# Antibody Fv variants against the chloroplast ATP synthase epsilon chain

The target is the epsilon chain of chloroplast ATP synthase from Chattonellales. Its binding site spans β-strands, neighbouring helices and the C-terminal loop of the sequence shown.

Target sequence: MRLNVTINAPDQESWTGQAEKVVLTSSTGQIGILPGHTSMVTTVDPGLILIEKSENEWLPMISFSGIAAVNNDFVQILLTSYEPTLEISEELADEQLKIALNELEESKDDPTANKILLSQQAKTAAARLFGIQILTKKRLPFN

Starting Fv: VH: QITLKESGPTLVKPTQTLTLTCTVSGFSVALFDVHWIRQPPGKALEWLGVISDYGRTKYNAAFMSRLTITKDNSKNQVVLTMNNMDPVDTATYYCARFALLESSLDYWGQGTLVTVSS VL: DIQMTQSPSSLSASVGDRVTITCKASQDIHIFIAWYQQKPGKAPKLLIYDAFFRATGVPDRFSGSGYGTDFTFTISSLQPEDIATYFCQQTYEIPFTFGQGTKLEIK

In silico complex, binder last:
Amino acid sequence: MRLNVTINAPDQESWTGQAEKVVLTSSTGQIGILPGHTSMVTTVDPGLILIEKSENEWLPMISFSGIAAVNNDFVQILLTSYEPTLEISEELADEQLKIALNELEESKDDPTANKILLSQQAKTAAARLFGIQILTKKRLPFN
Amino acid sequence: QITLKESGPTLVKPTQTLTLTCTVSGFSVALFDVHWIRQPPGKALEWLGVISDYGRTKYNAAFMSRLTITKDNSKNQVVLTMNNMDPVDTATYYCARFALLESSLDYWGQGTLVTVSS
Amino acid sequence: DIQMTQSPSSLSASVGDRVTITCKASQDIHIFIAWYQQKPGKAPKLLIYDAFFRATGVPDRFSGSGYGTDFTFTISSLQPEDIATYFCQQTYEIPFTFGQGTKLEIK
């Protein structure tokens, strides 16, 4: 039994595929979806979406803000934008993460800083690094 | 409410096999990985191994020769088996759930102390 | 194996104080470190993941920072309920090793 997943964003091509599991982050924390999941609607926070196509075959995507709806093994994800493929090198992802984290750290004592935006940028940068490490099977515990 | 609970014997004699069962509630072991960790008295926590949602295992090399982790999805249970116990294996044993996107153990059992002595 | 060196081993502070605990990894782990709180007789509780981000429901006074090998965990204003042992764990590669722990007490 498999999930049917569709991901849409304005001005981007739809992504459609089957999955054994979908993992995403909502405002309430990490959510995992298997076939037979009850109906729900939830937020999607900027970060990583993991689609498990089969054992050892993970497809990481970068999501921005959106919603996900689950019904009868259909998972419909509507996002402001997303990155369906990771084309960034690990070295560049690592450098971008360092920059984003430095900006977030400096904001702790700056009352004019947009801390929500800086946190989202840092989470997105972390998601790109984690995603590329999953694709290269460098990140444990499954590789 | 997410819970994990370790159960099994609290006293084991040297050379015997330890079997601990982790019973989980509030999530499925078919969806989340479960790790085993132990803490010898007065020492740091030691990571023992993991069983994945698909039942694939990975073990700490230091214990790999005598450690087996299995699970039963229908009972929502994960089982740790450790052969040839020695007094140095006296520890509190924990099972914990792994949150993949947070790369961390987000829920832990309360732990069970296992004493290995004659 | 990656070694995690945590300091101090114990710490005593007053309510309202800023508390800082450090972990040093023996090799580059990027941001893949978690911080846990364990109160006496209780299960460990995740506070911080990926060096910086609070787990769901964790109060704002808890924060983390660091990159590479040097990491800090901070309680900005210590509360009486924060009496616990705190420990770090690297989650970069197996075995997922832990720091030795820091026992925090209120003066």

Initially, the heavy chain covers the strands around target K21 and Q30, the light chain meets the helices, and both reach the loop around target R139–F142. Numbering is sequential along each chain, without an antibody scheme. All structures and binding outcomes here are computed, and none comes from an experiment. Each mutant is compared with the parent sequence, meaning the best design so far.

## Heavy-chain D53W and L100T

Combining heavy-chain D53W in CDR-H2 with L100T in CDR-H3 leaves predicted binding about the same. D53 forms a salt bridge with target K21 but lies near the like charge of E52. Tryptophan removes both effects and rests against target K21, V23 and F142. T100 keeps the backbone hydrogen bond to target Q30 while exchanging L50 and W58 for F130 and P141. Gains and losses may cancel, and neither mutation is kept.

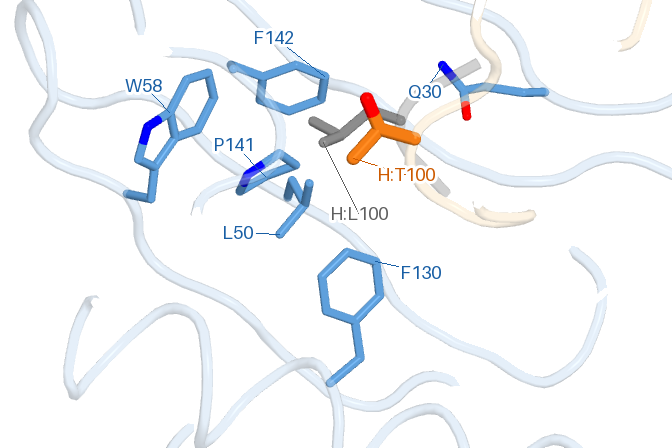
Heavy-chain L100T, with the old side chain gray, the new one orange, and target Q30, L50, W58, F130, P141 and F142 blue. Here and below, any dashes link polar atoms that lie close in one sampled model; the text goes by what most predictions agree on, which may be fewer bonds.

## Heavy-chain E102Q

Heavy-chain E102Q is expected to have little effect on affinity. This CDR-H3 residue only grazes target Q30 as either the acid or the amide, which suggests that its charge matters little. Some contacts shift elsewhere, but the parent sequence stays.

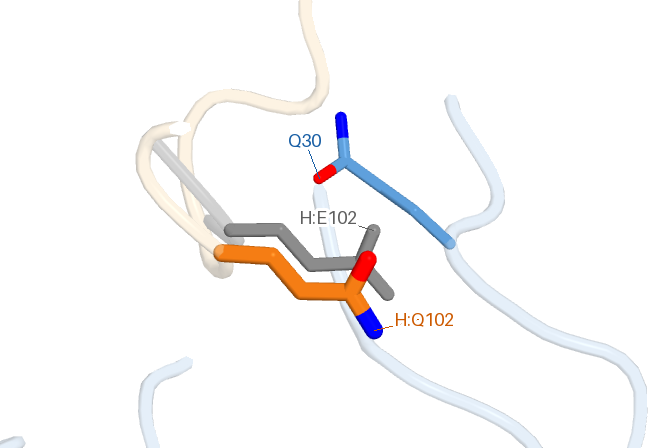
Heavy-chain E102Q beside target Q30.

## Heavy-chain L31D

With heavy-chain L31D in CDR-H1, the mutant is about as likely to bind as its parent, by the model. Leucine lies against target K21, G32 and L34. Aspartate preserves the backbone hydrogen bond to K21, still meets G32 and L34, and adds a salt bridge to K21. The cost of stripping water from a carboxylate may offset the new pairing. L31 is retained.

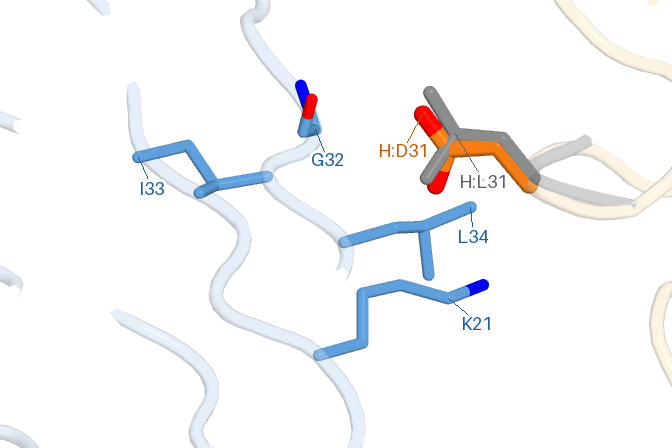
Heavy-chain L31D with target K21, G32, I33 and L34.

## Heavy-chain D33W and V50M

The modelled interface holds level when heavy-chain D33W in CDR-H1 accompanies V50M in CDR-H2. The original side chains scarcely reach the target's C-terminal loop. Both larger replacements contact target P141, and the tryptophan also meets F142. Proline and phenylalanine are natural partners for nonpolar groups, so the contacts do not explain the lack of benefit. The pair is dropped.

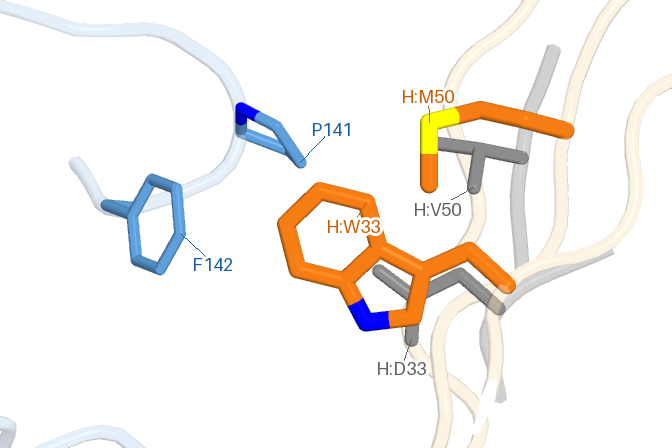
Heavy-chain D33W and V50M near target P141 and F142.

## Light-chain F53Q

Light-chain F53Q in CDR-L2 is predicted to boost binding. Phenylalanine sits against A122 and K123 on a target helix. Glutamine keeps the K123 contact, while neighbouring light-chain F52 takes over A122. A polar amide may suit the surroundings of a lysine better than an aromatic ring does. Distant changes could also contribute, since heavy-chain V50 and R56 gain contact with target F142. This mutant becomes the parent sequence.

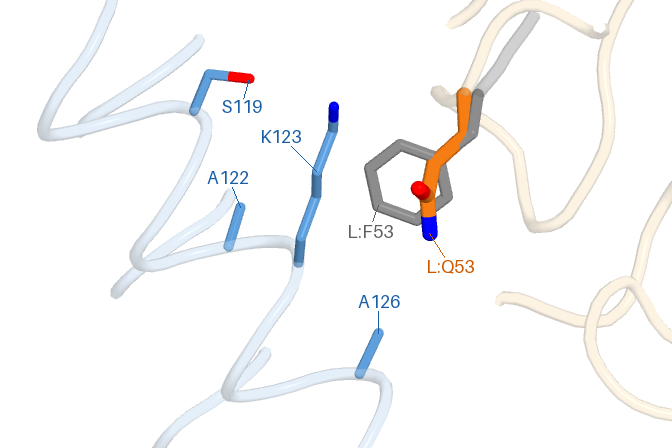
Light-chain F53Q with target S119, A122, K123 and A126.

## Heavy-chain Y54T

Expected affinity hardly moves with heavy-chain Y54T. In the parent sequence, this CDR-H2 tyrosine hydrogen-bonds to target E20 and E52 and lies along E52 and E55. The shorter threonine merely brushes E55, while heavy-chain R56 gains a hydrogen bond to target N56. Water or the new bond may compensate for the tyrosine's lost interactions. Y54 stays.

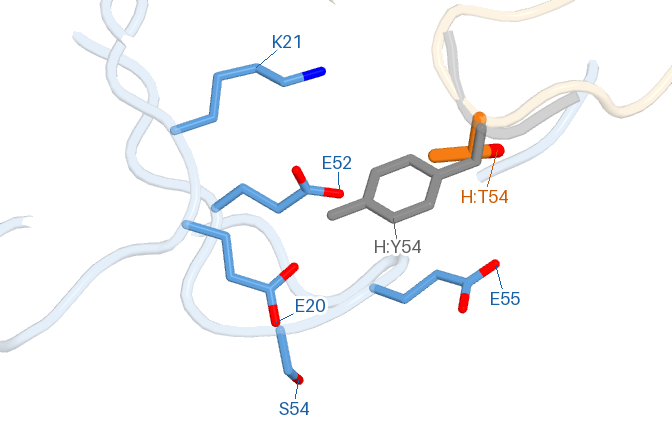
Heavy-chain Y54T among target E20, K21, E52, S54 and E55.

## Heavy-chain L101F

Heavy-chain L101F in CDR-H3 neither raises nor lowers predicted binding. Both residues nestle against target V23, L24, T25, Q30, L48 and L50, and both form a backbone hydrogen bond to Q30. This largely hydrophobic patch appears to accept a ring without rewarding the extra bulk, and leucine is kept.

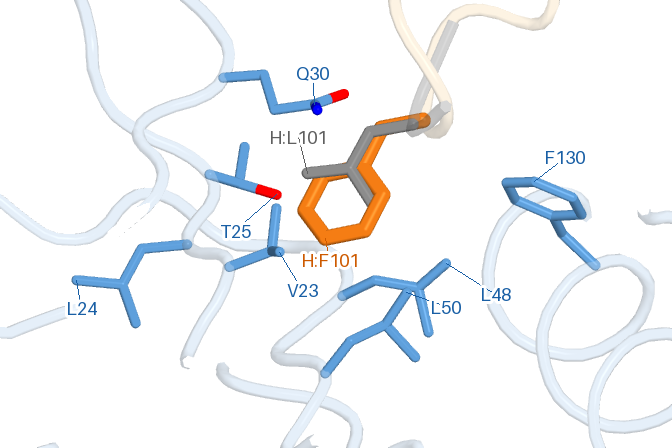
Heavy-chain L101F with target V23, L24, T25, Q30, L48, L50 and F130.

## Heavy-chain V50I and T57R

Together, heavy-chain V50I and T57R in CDR-H2 make the Fv no more or less likely to bind, by the model. V50 now contacts target F142, whereas isoleucine only skims P141. T57 is at the fringe of target F142, and arginine finds no lasting partner. Both positions seem peripheral, and neither mutation is carried forward.

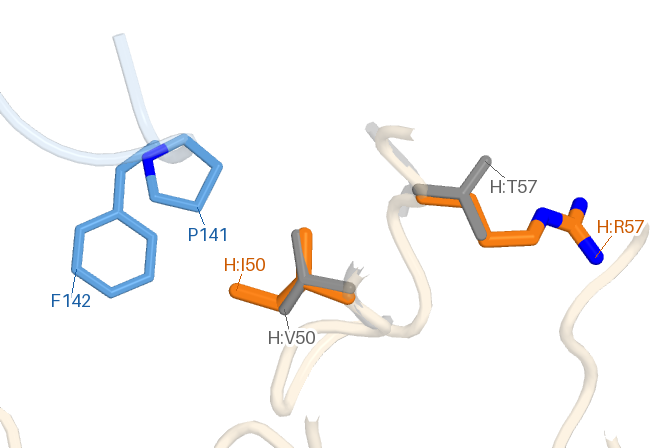
Heavy-chain V50I and T57R with target P141 and F142.

## Light-chain F32Y

With light-chain F32Y in CDR-L1, the modelled interface improves. The parent's phenylalanine rests against target Q133. Tyrosine keeps that contact, adds a hydrogen bond to Q133, and also meets target F130 and R139. The likely advantage is a hydroxyl that can pair with the glutamine amide while the ring stays seated between helix and loop. Y32 joins Q53 in the parent sequence's light chain.

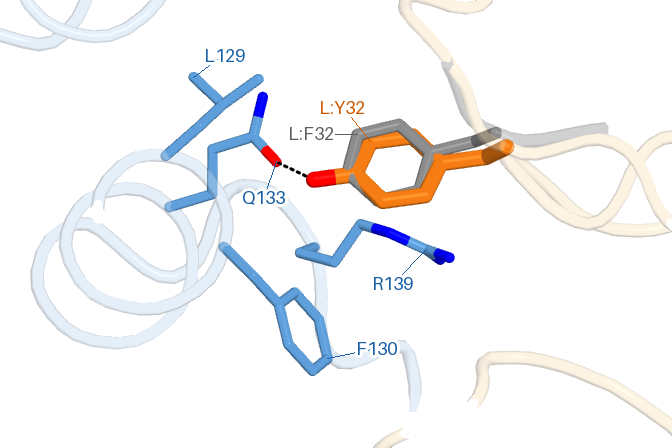
Light-chain F32Y beside target L129, F130, Q133 and R139.

## Heavy-chain R56K and L100I

No clear change in affinity is expected from heavy-chain R56K with L100I. In CDR-H2, lysine reproduces arginine's salt bridge to target E55 and its contact with F142. In CDR-H3, isoleucine holds the backbone bond to target Q30 and the L50 contact, trading W58 and L140 for P141. These conservative mutations probably preserve the chemistry that matters. The parent sequence is unchanged.

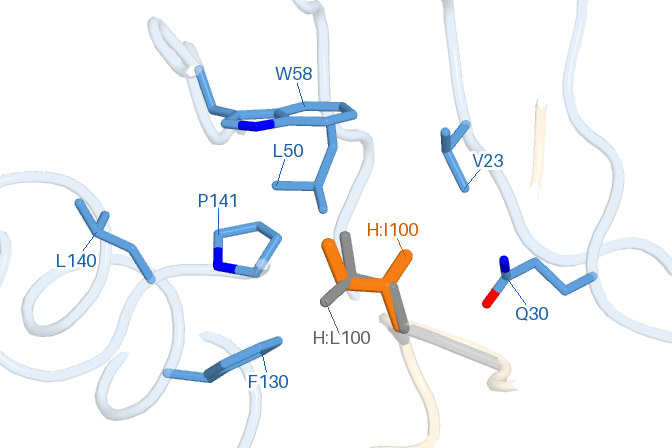
Heavy-chain L100I with target V23, Q30, L50, W58, F130, L140 and P141.

## Light-chain H30K and I94Y

Light-chain H30K in CDR-L1, paired with I94Y in CDR-L3, is expected to enhance affinity. Histidine hydrogen-bonds to target D94 and touches L129, whereas lysine forms a salt bridge with D94. Light-chain I94 has no stable target contact in the parent sequence, but tyrosine reaches target F142. Heavy-chain A30 also gains a backbone hydrogen bond to target K21. Charge pairing, aromatic contact or both could explain the result, as neither mutation is tested alone. Both enter the parent sequence.

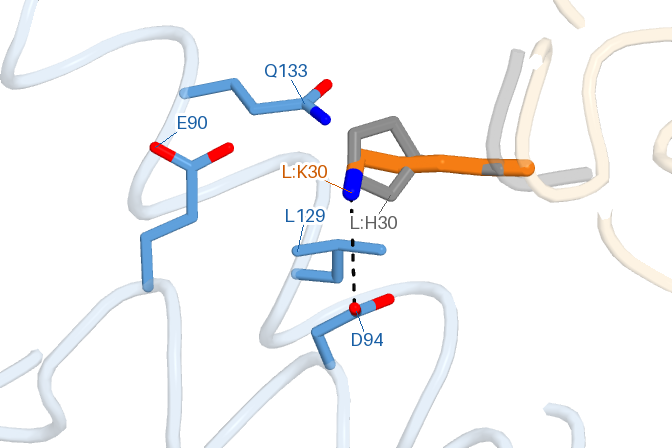
Light-chain H30K with target E90, D94, L129 and Q133.

## Light-chain Y92R

Light-chain Y92R leaves the modelled interface about as good as before. Tyrosine and arginine at this CDR-L3 position both lie against target R139. Arginines can stack despite their like charges, which may explain the tolerance. The mutation is not adopted.

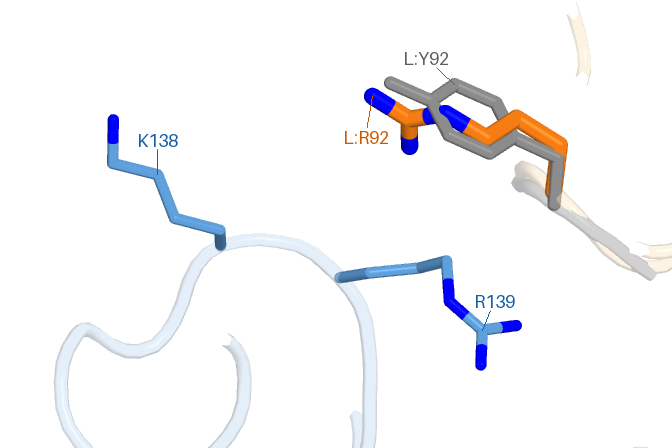
Light-chain Y92R near target K138 and R139.

## Heavy-chain F32Y

By the model, heavy-chain F32Y in CDR-H1 makes little difference to the likelihood of binding. Phenylalanine leans on target Q30 and G32. Tyrosine instead hydrogen-bonds to the G32 backbone, and heavy-chain A99 loses contact with target Q30. The hydroxyl seems to gain its bond at the expense of close fit, and the heavy chain keeps F32.

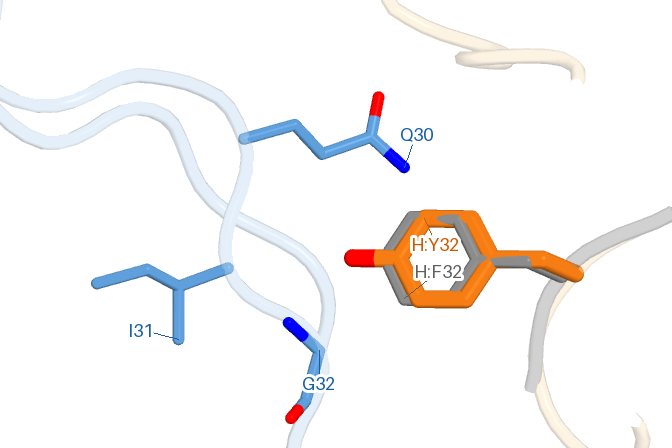
Heavy-chain F32Y beside target Q30, I31 and G32.

## Heavy-chain L31G

Predicted binding stays about level with heavy-chain L31G. Leucine covers target K21, G32, I33 and L34, while glycine makes only glancing contact with K21 and L34. Heavy-chain A30 and Y54 also lose their interactions with target K21. The contacts do not explain this tolerance, though together with L31D it suggests that the leucine contributes little overall. The parent sequence stands.

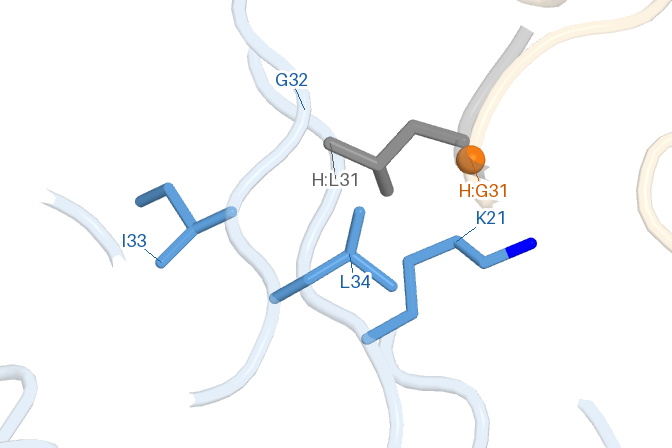
Heavy-chain L31G with target K21, G32, I33 and L34.

## Light-chain H30K, F32Y, F53Q and I94Y together

The best design of the series carries these four light-chain mutations and the starting heavy chain. By the model, it is far more likely to bind than the starting Fv, and its interface is predicted with confidence.

Final Fv: VH: QITLKESGPTLVKPTQTLTLTCTVSGFSVALFDVHWIRQPPGKALEWLGVISDYGRTKYNAAFMSRLTITKDNSKNQVVLTMNNMDPVDTATYYCARFALLESSLDYWGQGTLVTVSS VL: DIQMTQSPSSLSASVGDRVTITCKASQDIKIYIAWYQQKPGKAPKLLIYDAFQRATGVPDRFSGSGYGTDFTFTISSLQPEDIATYFCQQTYEYPFTFGQGTKLEIK

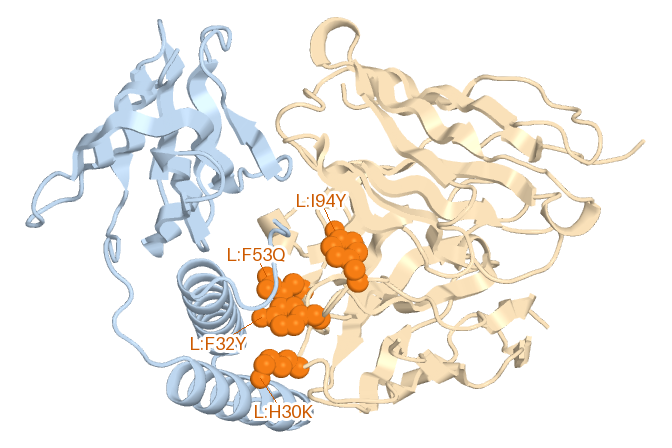
The whole final complex, with the target pale blue, the binder pale orange and side chains that differ from the start as orange spheres.

## What this target wants from a binder

Along the target's helices, the predictions favor polar light-chain groups matched to nearby residues: tyrosine at 32 to bond with target Q133, and glutamine rather than phenylalanine at 53 beside target K123. They also favor, as a pair, light-chain lysine at 30 opposite target D94 and tyrosine at 94 against target F142. Light-chain F52, which is never varied, supplies broad nonpolar contact with the helices.

On the strands, the modelled interface rests on heavy-chain 100 and 101, whose backbone bonds to target Q30 persist through every substitution tried there. Leucine or phenylalanine suits the hydrophobic patch at 101, while 100 accepts leucine and, in double mutants, isoleucine or threonine. Either arginine or lysine at heavy-chain 56 pairs with target E55. The target's C-terminal loop is held at R139 by hydrogen bonds from heavy-chain S103 and the backbone of light-chain T91.

No mutant is predicted to be clearly worse than its parent, so the main thing to avoid is assuming that an extra contact will help. More bulk at heavy-chain 33, 50 or 101, a salt bridge from heavy-chain 31, and a hydrogen bond that replaces close fit at heavy-chain 32 all leave predicted binding about where it was.